# Fitting a nanobody to a DUF1488 protein

A tryptophan sits on one strand of the target, a DUF1488 family protein from Methylobacterium sp. P1-11. The site around it includes a phenylalanine, charged side chains and a glycine-containing loop. Every structure and outcome here is computed, not measured.

Target: MLALDAGSAHRSRAYRTFRLDRAGRVCSAEILSAEDDTQARRRARAMVERDAIELWERTRFLGRFEPIVPAIQEPPAR

Starting nanobody: EVQLVESGGGLVQAGGSLRLSCVASGIDAGLEYPAWYRQPPGNERDWVATIMPSRTTYADSVKGRFTVSRDNAKNTLYLQMNSLEPEDTATYYCWDILKKIWGQGTLVTVSS

Folding the sequences together gives this model.
Amino acid sequence: MLALDAGSAHRSRAYRTFRLDRAGRVCSAEILSAEDDTQARRRARAMVERDAIELWERTRFLGRFEPIVPAIQEPPAR
Amino acid sequence: EVQLVESGGGLVQAGGSLRLSCVASGIDAGLEYPAWYRQPPGNERDWVATIMPSRTTYADSVKGRFTVSRDNAKNTLYLQMNSLEPEDTATYYCWDILKKIWGQGTLVTVSS
């Protein structure tokens, strides 16, 4: 992995990723750090497995990334 | 630390209405992506609704009868439940998906 320059680390922003099942339930959420929207979208797309991923920054919607094949995701931990 | 406290549950006749509240308290207690779940007696928790910043989604079983809203100034999430049915009997929980914190729940009993 190439070292990031200091400016990139200084400008990291906190995004939110949400995994959604087909019913629209938000099954899990994680914080994603990225330099800008382009990097955030790229990293969020890489998170897609069985369920869709939505990418947000606070109230800004940045994209929804769909799996190639629909999947069933387990509910949040209880 | 953040705590979620539900209230407003109780006994109500079928066809009736209740309004539940969920208050978030503690340091930086803002609710970012709140949701309602419910746990019928002897069953697992079922999703009810989620508030996203630009839309709200509901489980099919409650669409048209339940409405979620929020008051960010009070860190409070609301669940308005109308046309209640005995099948809505459950302990209702609020949930903040980023903080991964559940409330203690409030019991709703709907009698025939």
């Amino acid at each position: 992995m190439l070292a990031l320059d200091a400016g990139s680390a200084h400008r990291s922003r906190a995004y939110r990723t949400f995994r959604l099942d087909r019913a629209g339930r938000v099954c899990s959420a994680e914080i994603l750090s990225a330099e800008d929207d382009t990097q955030a979208r790229r990293r969020a797309r890489a998170m897609v497995e069985r369920d869709a991923i939505e990418l947000w920054e606070r109230t800004r919607f940045l994209g929804r990334f769909e799996p190639i094949v629909p999947a069933i995701q387990e509910p949040p931990a209880r | 630390e953040v705590q979620l406290v539900e209230s407003g549950g109780g006994l109500v006749q079928a066809g009736g209405s209740l309004r539940l509240s969920c208050v978030a308290s503690g340091i930086d207690a803002g609710l970012e992506y709140p949701a309602w779940y419910r746990q019928p007696p002897g069953n697992e928790r079922d999703w009810v609704a989620t508030i996203m910043p630009s839309r709200t989604t509901y489980a099919d079983s409650v669409k048209g009868r339940f409405t979620v809203s929020r008051d960010n100034a009070k860190n409070t999430l609301y669940l308005q439940m109308n046309s209640l049915e005995p099948e809505d009997t459950a302990t209702y929980y609020c949930w903040d998906i980023l903080k991964k914190i559940w409330g203690q729940g409030t019991l709703v009993t709907v009698s025939s």

Numbering runs sequentially along each chain, without an antibody scheme. Replacements are always in the binder, and each design is compared with the baseline, the best one so far.

## Y33I + I97R

The binder's Y33, in CDR1, lies against target R16 and F18 and hydrogen-bonds to the R58 backbone. Its I97, in CDR3, touches target V26, S28 and A29. Does Y33I + I97R make a better, worse or equivalent binder?

A worse one, by prediction, with no reliable placement on the target. Losing a ring or putting charge on a largely nonpolar patch could each be responsible.

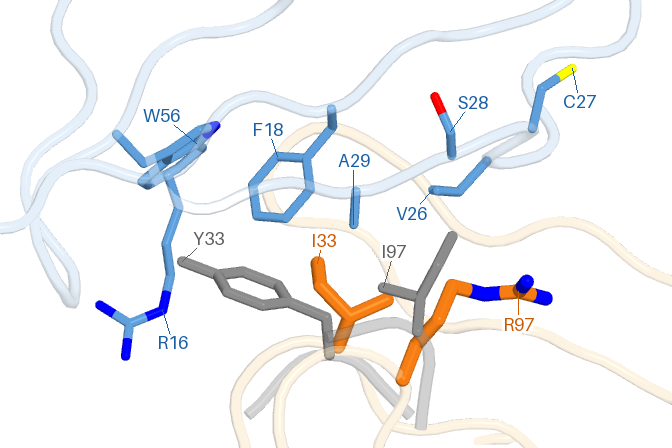
Y33I + I97R near target R16, F18, V26 and A29, with old side chains gray, new ones orange and target residues blue. Each close-up shows one of several predicted models, with close polar atoms joined by dashes; a bond that most other predictions lack is treated as absent in the text.

## P53N + W95Y

In CDR2, P53 rests on target W56 and T59, while the binder's W95 has no lasting contact. Does P53N + W95Y weaken or strengthen the grip?

Neither: the predicted grip is essentially unchanged, and the baseline stays. N53 still meets target W56, which may be enough, and Y95 remains uninvolved.

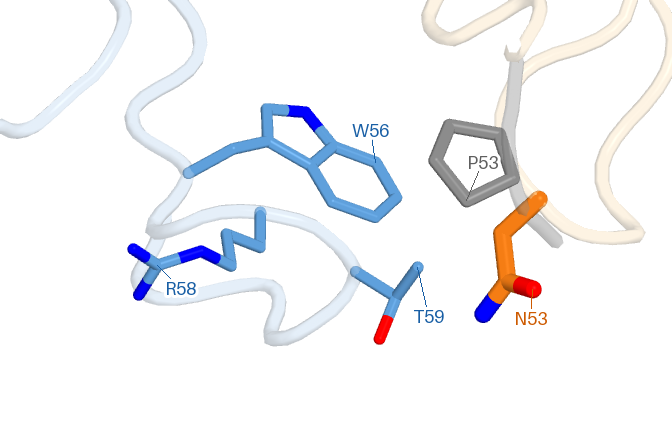
P53N beside target W56, R58 and T59.

## Y33F + R55Y

Y33 offers its ring to target R16 and F18 and a hydrogen bond to R58. In CDR2, R55 forms a salt bridge with target E54 but lies near the like-charged R64. Does Y33F + R55Y make the association less stable?

No, the modelled association becomes more stable, and this pair enters the baseline. F33 keeps the ring contacts without the hydrogen bond. Y55 hydrogen-bonds to target E54 and lies against E54 and W56. Relief from charge repulsion may help, though neither replacement is tested alone.

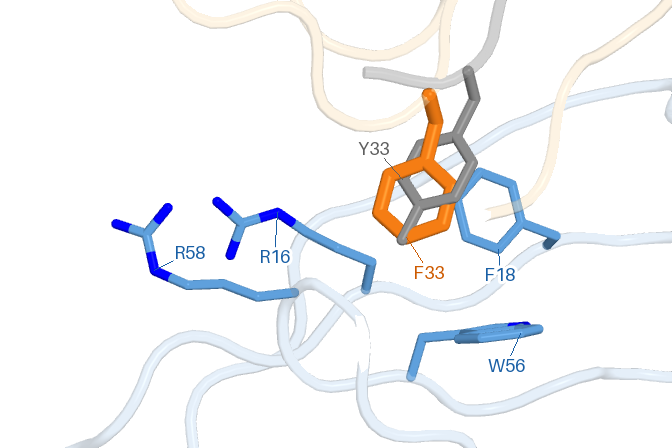
Y33F among target R16, F18, W56 and R58.

## Y58M + L98P

The binder's Y58, in CDR2, has no persistent partner, while L98 in CDR3 contacts target R16, A29 and E30. Would Y58M + L98P outcompete the baseline?

Yes, it is predicted to, and both replacements are kept. M58 only brushes target A23, and P98 grazes R16 and A29. Elsewhere, binder Y37 gains target R25 and P53 gains F18, while M52 loses W56. Proline may stiffen CDR3 helpfully, but the pair shares the credit.

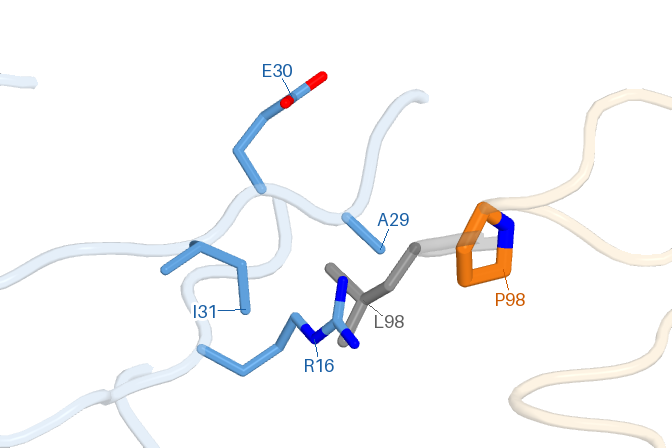
L98P near target R16, A29, E30 and I31.

## F33W + P53L

The binder's F33 touches target R16 and F18, and its P53 touches F18 and W56. Is F33W + P53L affinity-enhancing, affinity-reducing or neutral?

Strongly affinity-reducing, in the prediction, and the binder's position becomes uncertain. Two larger side chains may crowd the space around target F18.

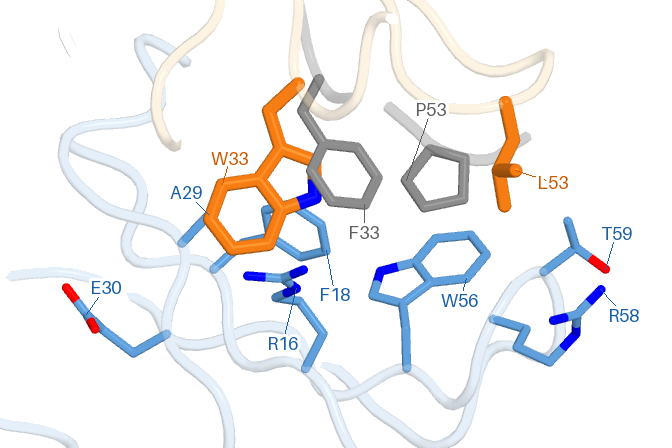
F33W + P53L, laid onto the baseline's pose, near target R16, F18 and W56.

## F33Y + P53A

F33 and P53 again start out sharing target F18, with R16 and W56 as their respective other partners. Is F33Y + P53A better, worse or equivalent?

It is predicted to bind far worse, without a dependable pose. The starting design accommodates tyrosine at 33, so suspicion falls on alanine's smaller surface or on the combination.

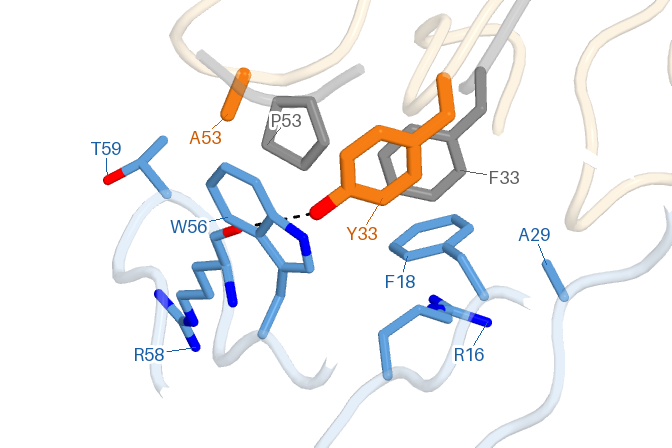
F33Y + P53A near target R16, F18, W56 and T59.

## P53G + S54D

The binder's P53 lies on target F18 and W56, and neighboring S54 also meets W56. Does P53G + S54D loosen or tighten the grip?

It loosens the predicted grip. G53 scarcely reaches target W56, D54 has no regular contact, and several other contacts rearrange. Glycine's flexibility and aspartate's charge plausibly make a poor cover for tryptophan.

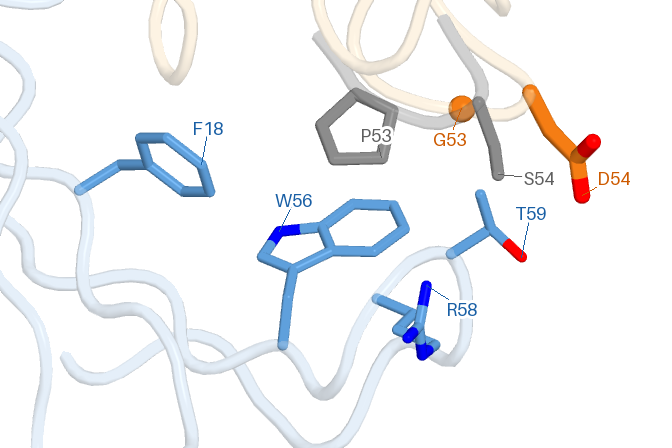
P53G + S54D near target F18, W56, R58 and T59.

## I97R

The binder's I97 sits against target V26, S28 and A29. Does I97R alone destabilize the association?

Yes, the computed association is far less stable, and no trustworthy pose emerges. This time arginine is the only change, suggesting that the patch cannot accommodate a long, charged side chain.

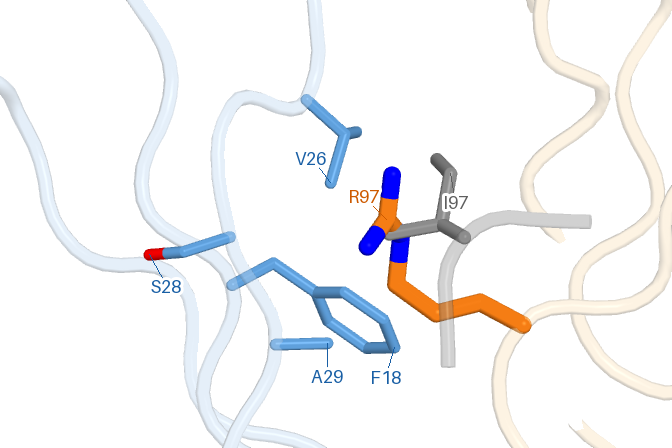
I97R near target F18, V26, S28 and A29.

## P34M

P34, in CDR1, makes no sustained contact with the target. Would P34M outcompete the baseline?

Yes, by a wide predicted margin, and it becomes the new baseline. M34 has no sustained contact either, but its neighbors change partners. Binder F33 leaves target R16 and gains W56 and R58, while E32 trades its salt bridge with R16 for contact with T59. Binder T50 loses target V26. Removing proline's backbone constraint probably lets CDR1 settle differently.

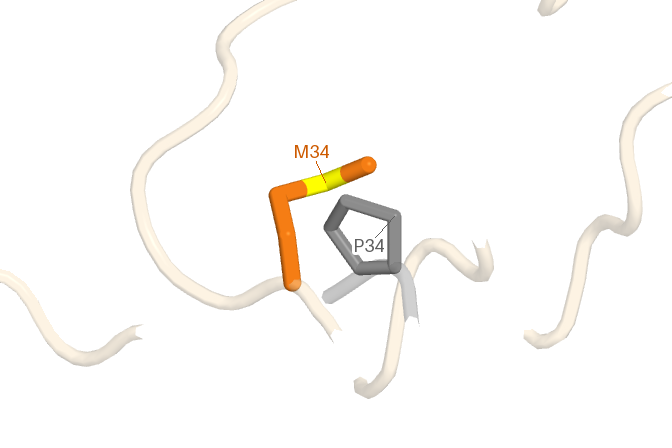
P34M, with no target residue close enough to be drawn.

## E32I

In CDR1, E32 now leans on target T59. How would you classify the effect of E32I on affinity?

As neutral in the model, so E32 stays. I32 only skims target T59, and binder F33 loses R58. With the salt bridge already gone, the charge at 32 seems dispensable.

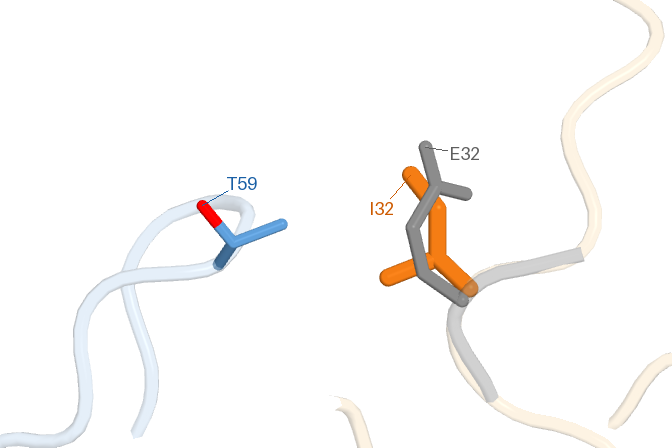
E32I beside target T59.

## Y55F + K100R

The binder's Y55 touches and hydrogen-bonds to target E54, while K100 in CDR3 bonds to the A29 backbone. Is Y55F + K100R a better, worse or equivalent binder?

A much worse one, by prediction. R100 keeps the backbone bond and adds a salt bridge with target E30. F55 contacts target L20 and E54 but lacks the hydroxyl for a hydrogen bond, the likelier cause of the decline.

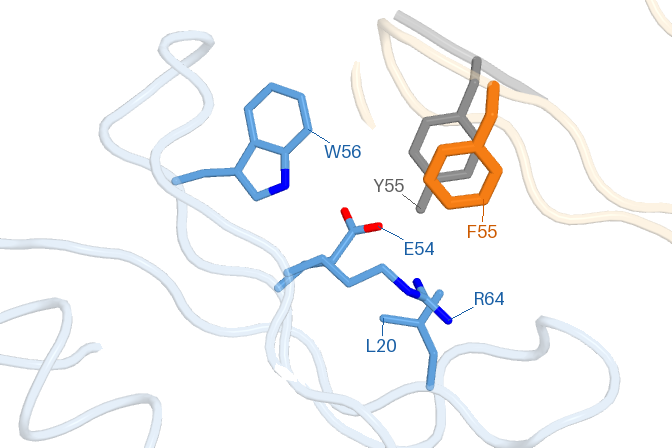
Y55F among target L20, E54, W56 and R64.

## S54N + I97L

The binder's S54 now just grazes target W56, and I97 rests on F18 and V26. Does S54N + I97L weaken or strengthen the grip?

Neither, as the modelled grip hardly changes, and the baseline stands. Both new residues keep the old contacts. Leucine apparently supplies the same nonpolar bulk as isoleucine.

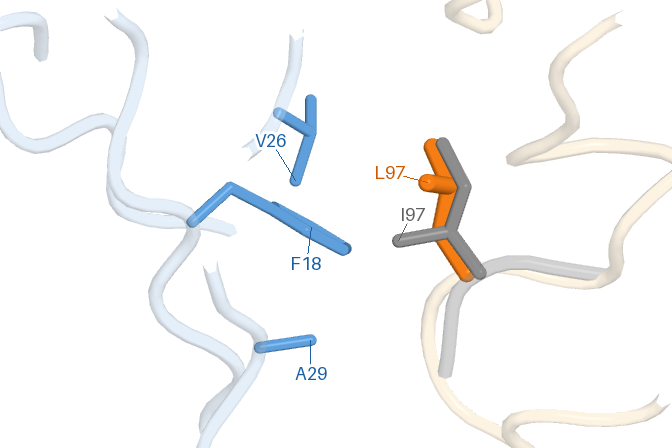
I97L near target F18, V26 and A29.

## Y55F + P98M

Y55 holds target E54 through contact and a hydrogen bond, and P98 touches target R16. Does Y55F + P98M make the association less stable?

Yes, far less stable in the prediction. M98 reaches target R16, F18 and I31, but F55 meets E54 and W56 only faintly. Both designs containing Y55F fall sharply, which implicates the missing hydroxyl without isolating it.

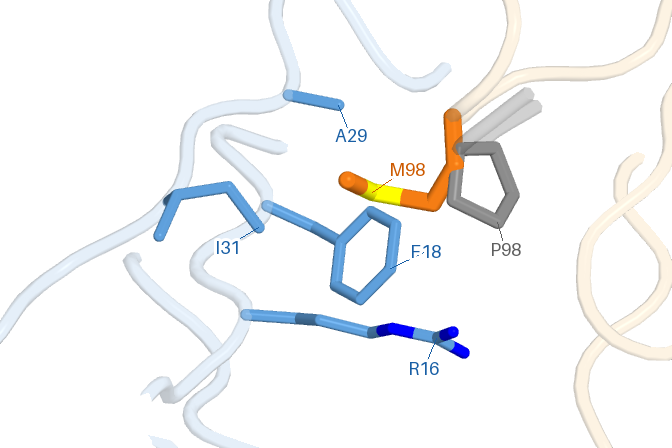
P98M among target R16, F18, A29 and I31.

## P98I

The binder's P98 has target R16 as its partner. Would P98I outcompete the baseline?

Probably not: they are predicted to be evenly matched, and proline stays. I98 keeps target R16 and adds F18, so extra contact here seems to buy little, and proline's rigidity appears inessential.

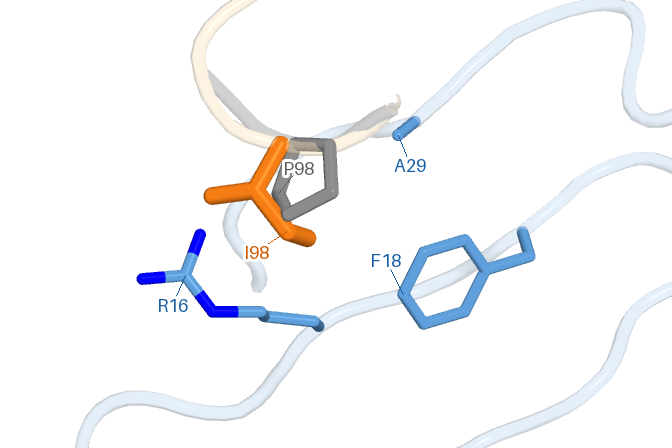
P98I near target R16, F18 and A29.

## F33I

The binder's F33 nestles against target F18, W56 and R58. Is F33I affinity-enhancing, affinity-reducing or neutral?

Sharply affinity-reducing, as computed. I33 still meets target F18 and W56 but loses R58. A branched side chain probably cannot fill the space as a flat ring does.

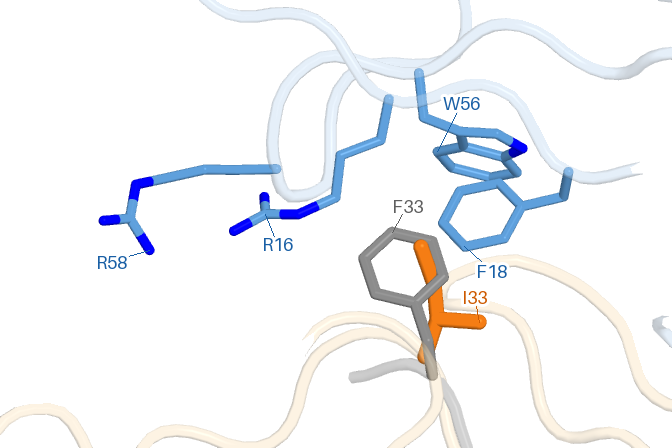
F33I among target R16, F18, W56 and R58.

## T50V + Y55L

In CDR2, T50 hydrogen-bonds to the target's G24 backbone, and Y55 to its E54. Does T50V + Y55L bind better, worse or about the same?

Far worse, by prediction, and the binder cannot be placed with confidence. Each replacement removes a bonding hydroxyl, and leucine also drops the ring, so either could contribute.

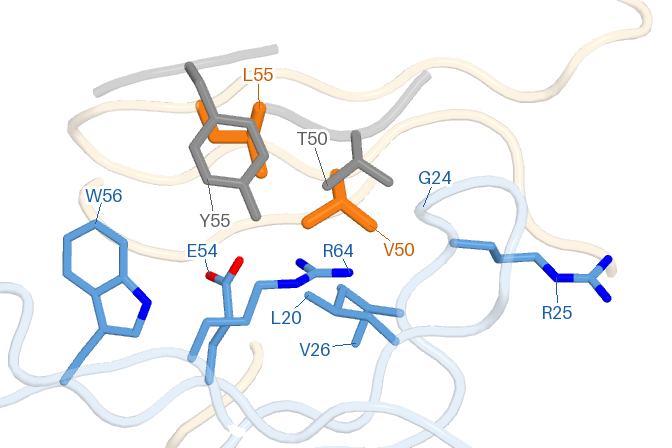
T50V + Y55L near target G24, V26, E54 and W56.

## What this target wants

The best design carries Y33F + P34M + R55Y + Y58M + L98P. It has a confidently modelled interface and is predicted to bind far better than the start.

Final nanobody: EVQLVESGGGLVQAGGSLRLSCVASGIDAGLEFMAWYRQPPGNERDWVATIMPSYTTMADSVKGRFTVSRDNAKNTLYLQMNSLEPEDTATYYCWDIPKKIWGQGTLVTVSS

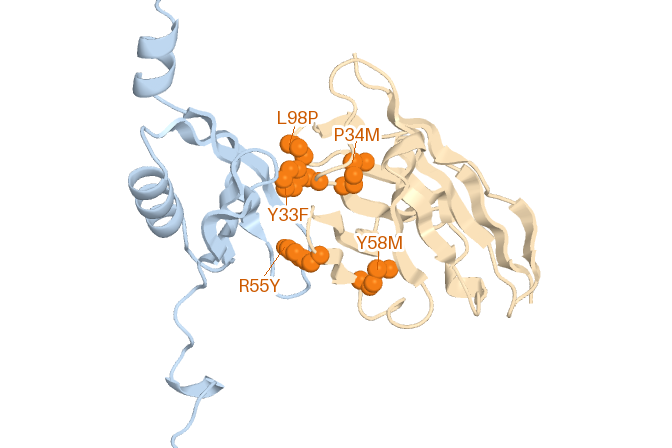
The final complex, with the target pale blue, the binder pale orange and side chains that differ from the start as orange spheres.

The predictions favor covering target F18 and W56 with nonpolar side chains: phenylalanine at binder position 33, supported by M52 and P53. They favor methionine over proline at 34, apparently for its effect on the loop, and isoleucine or leucine at 97 against target F18 and V26.

Around this core, the favored design bonds Y55 to target E54, and T50 and K100 to the backbone of target G24 and A29. Framework residues Y37 and W47 rest against the target's R25 loop. Binder positions 32 and 98 each tolerate isoleucine.

The clearest things to avoid are arginine at 97 and isoleucine at 33. On evidence from paired replacements only, the predictions also discourage removing the hydroxyl at 55 or putting glycine, alanine or leucine at 53.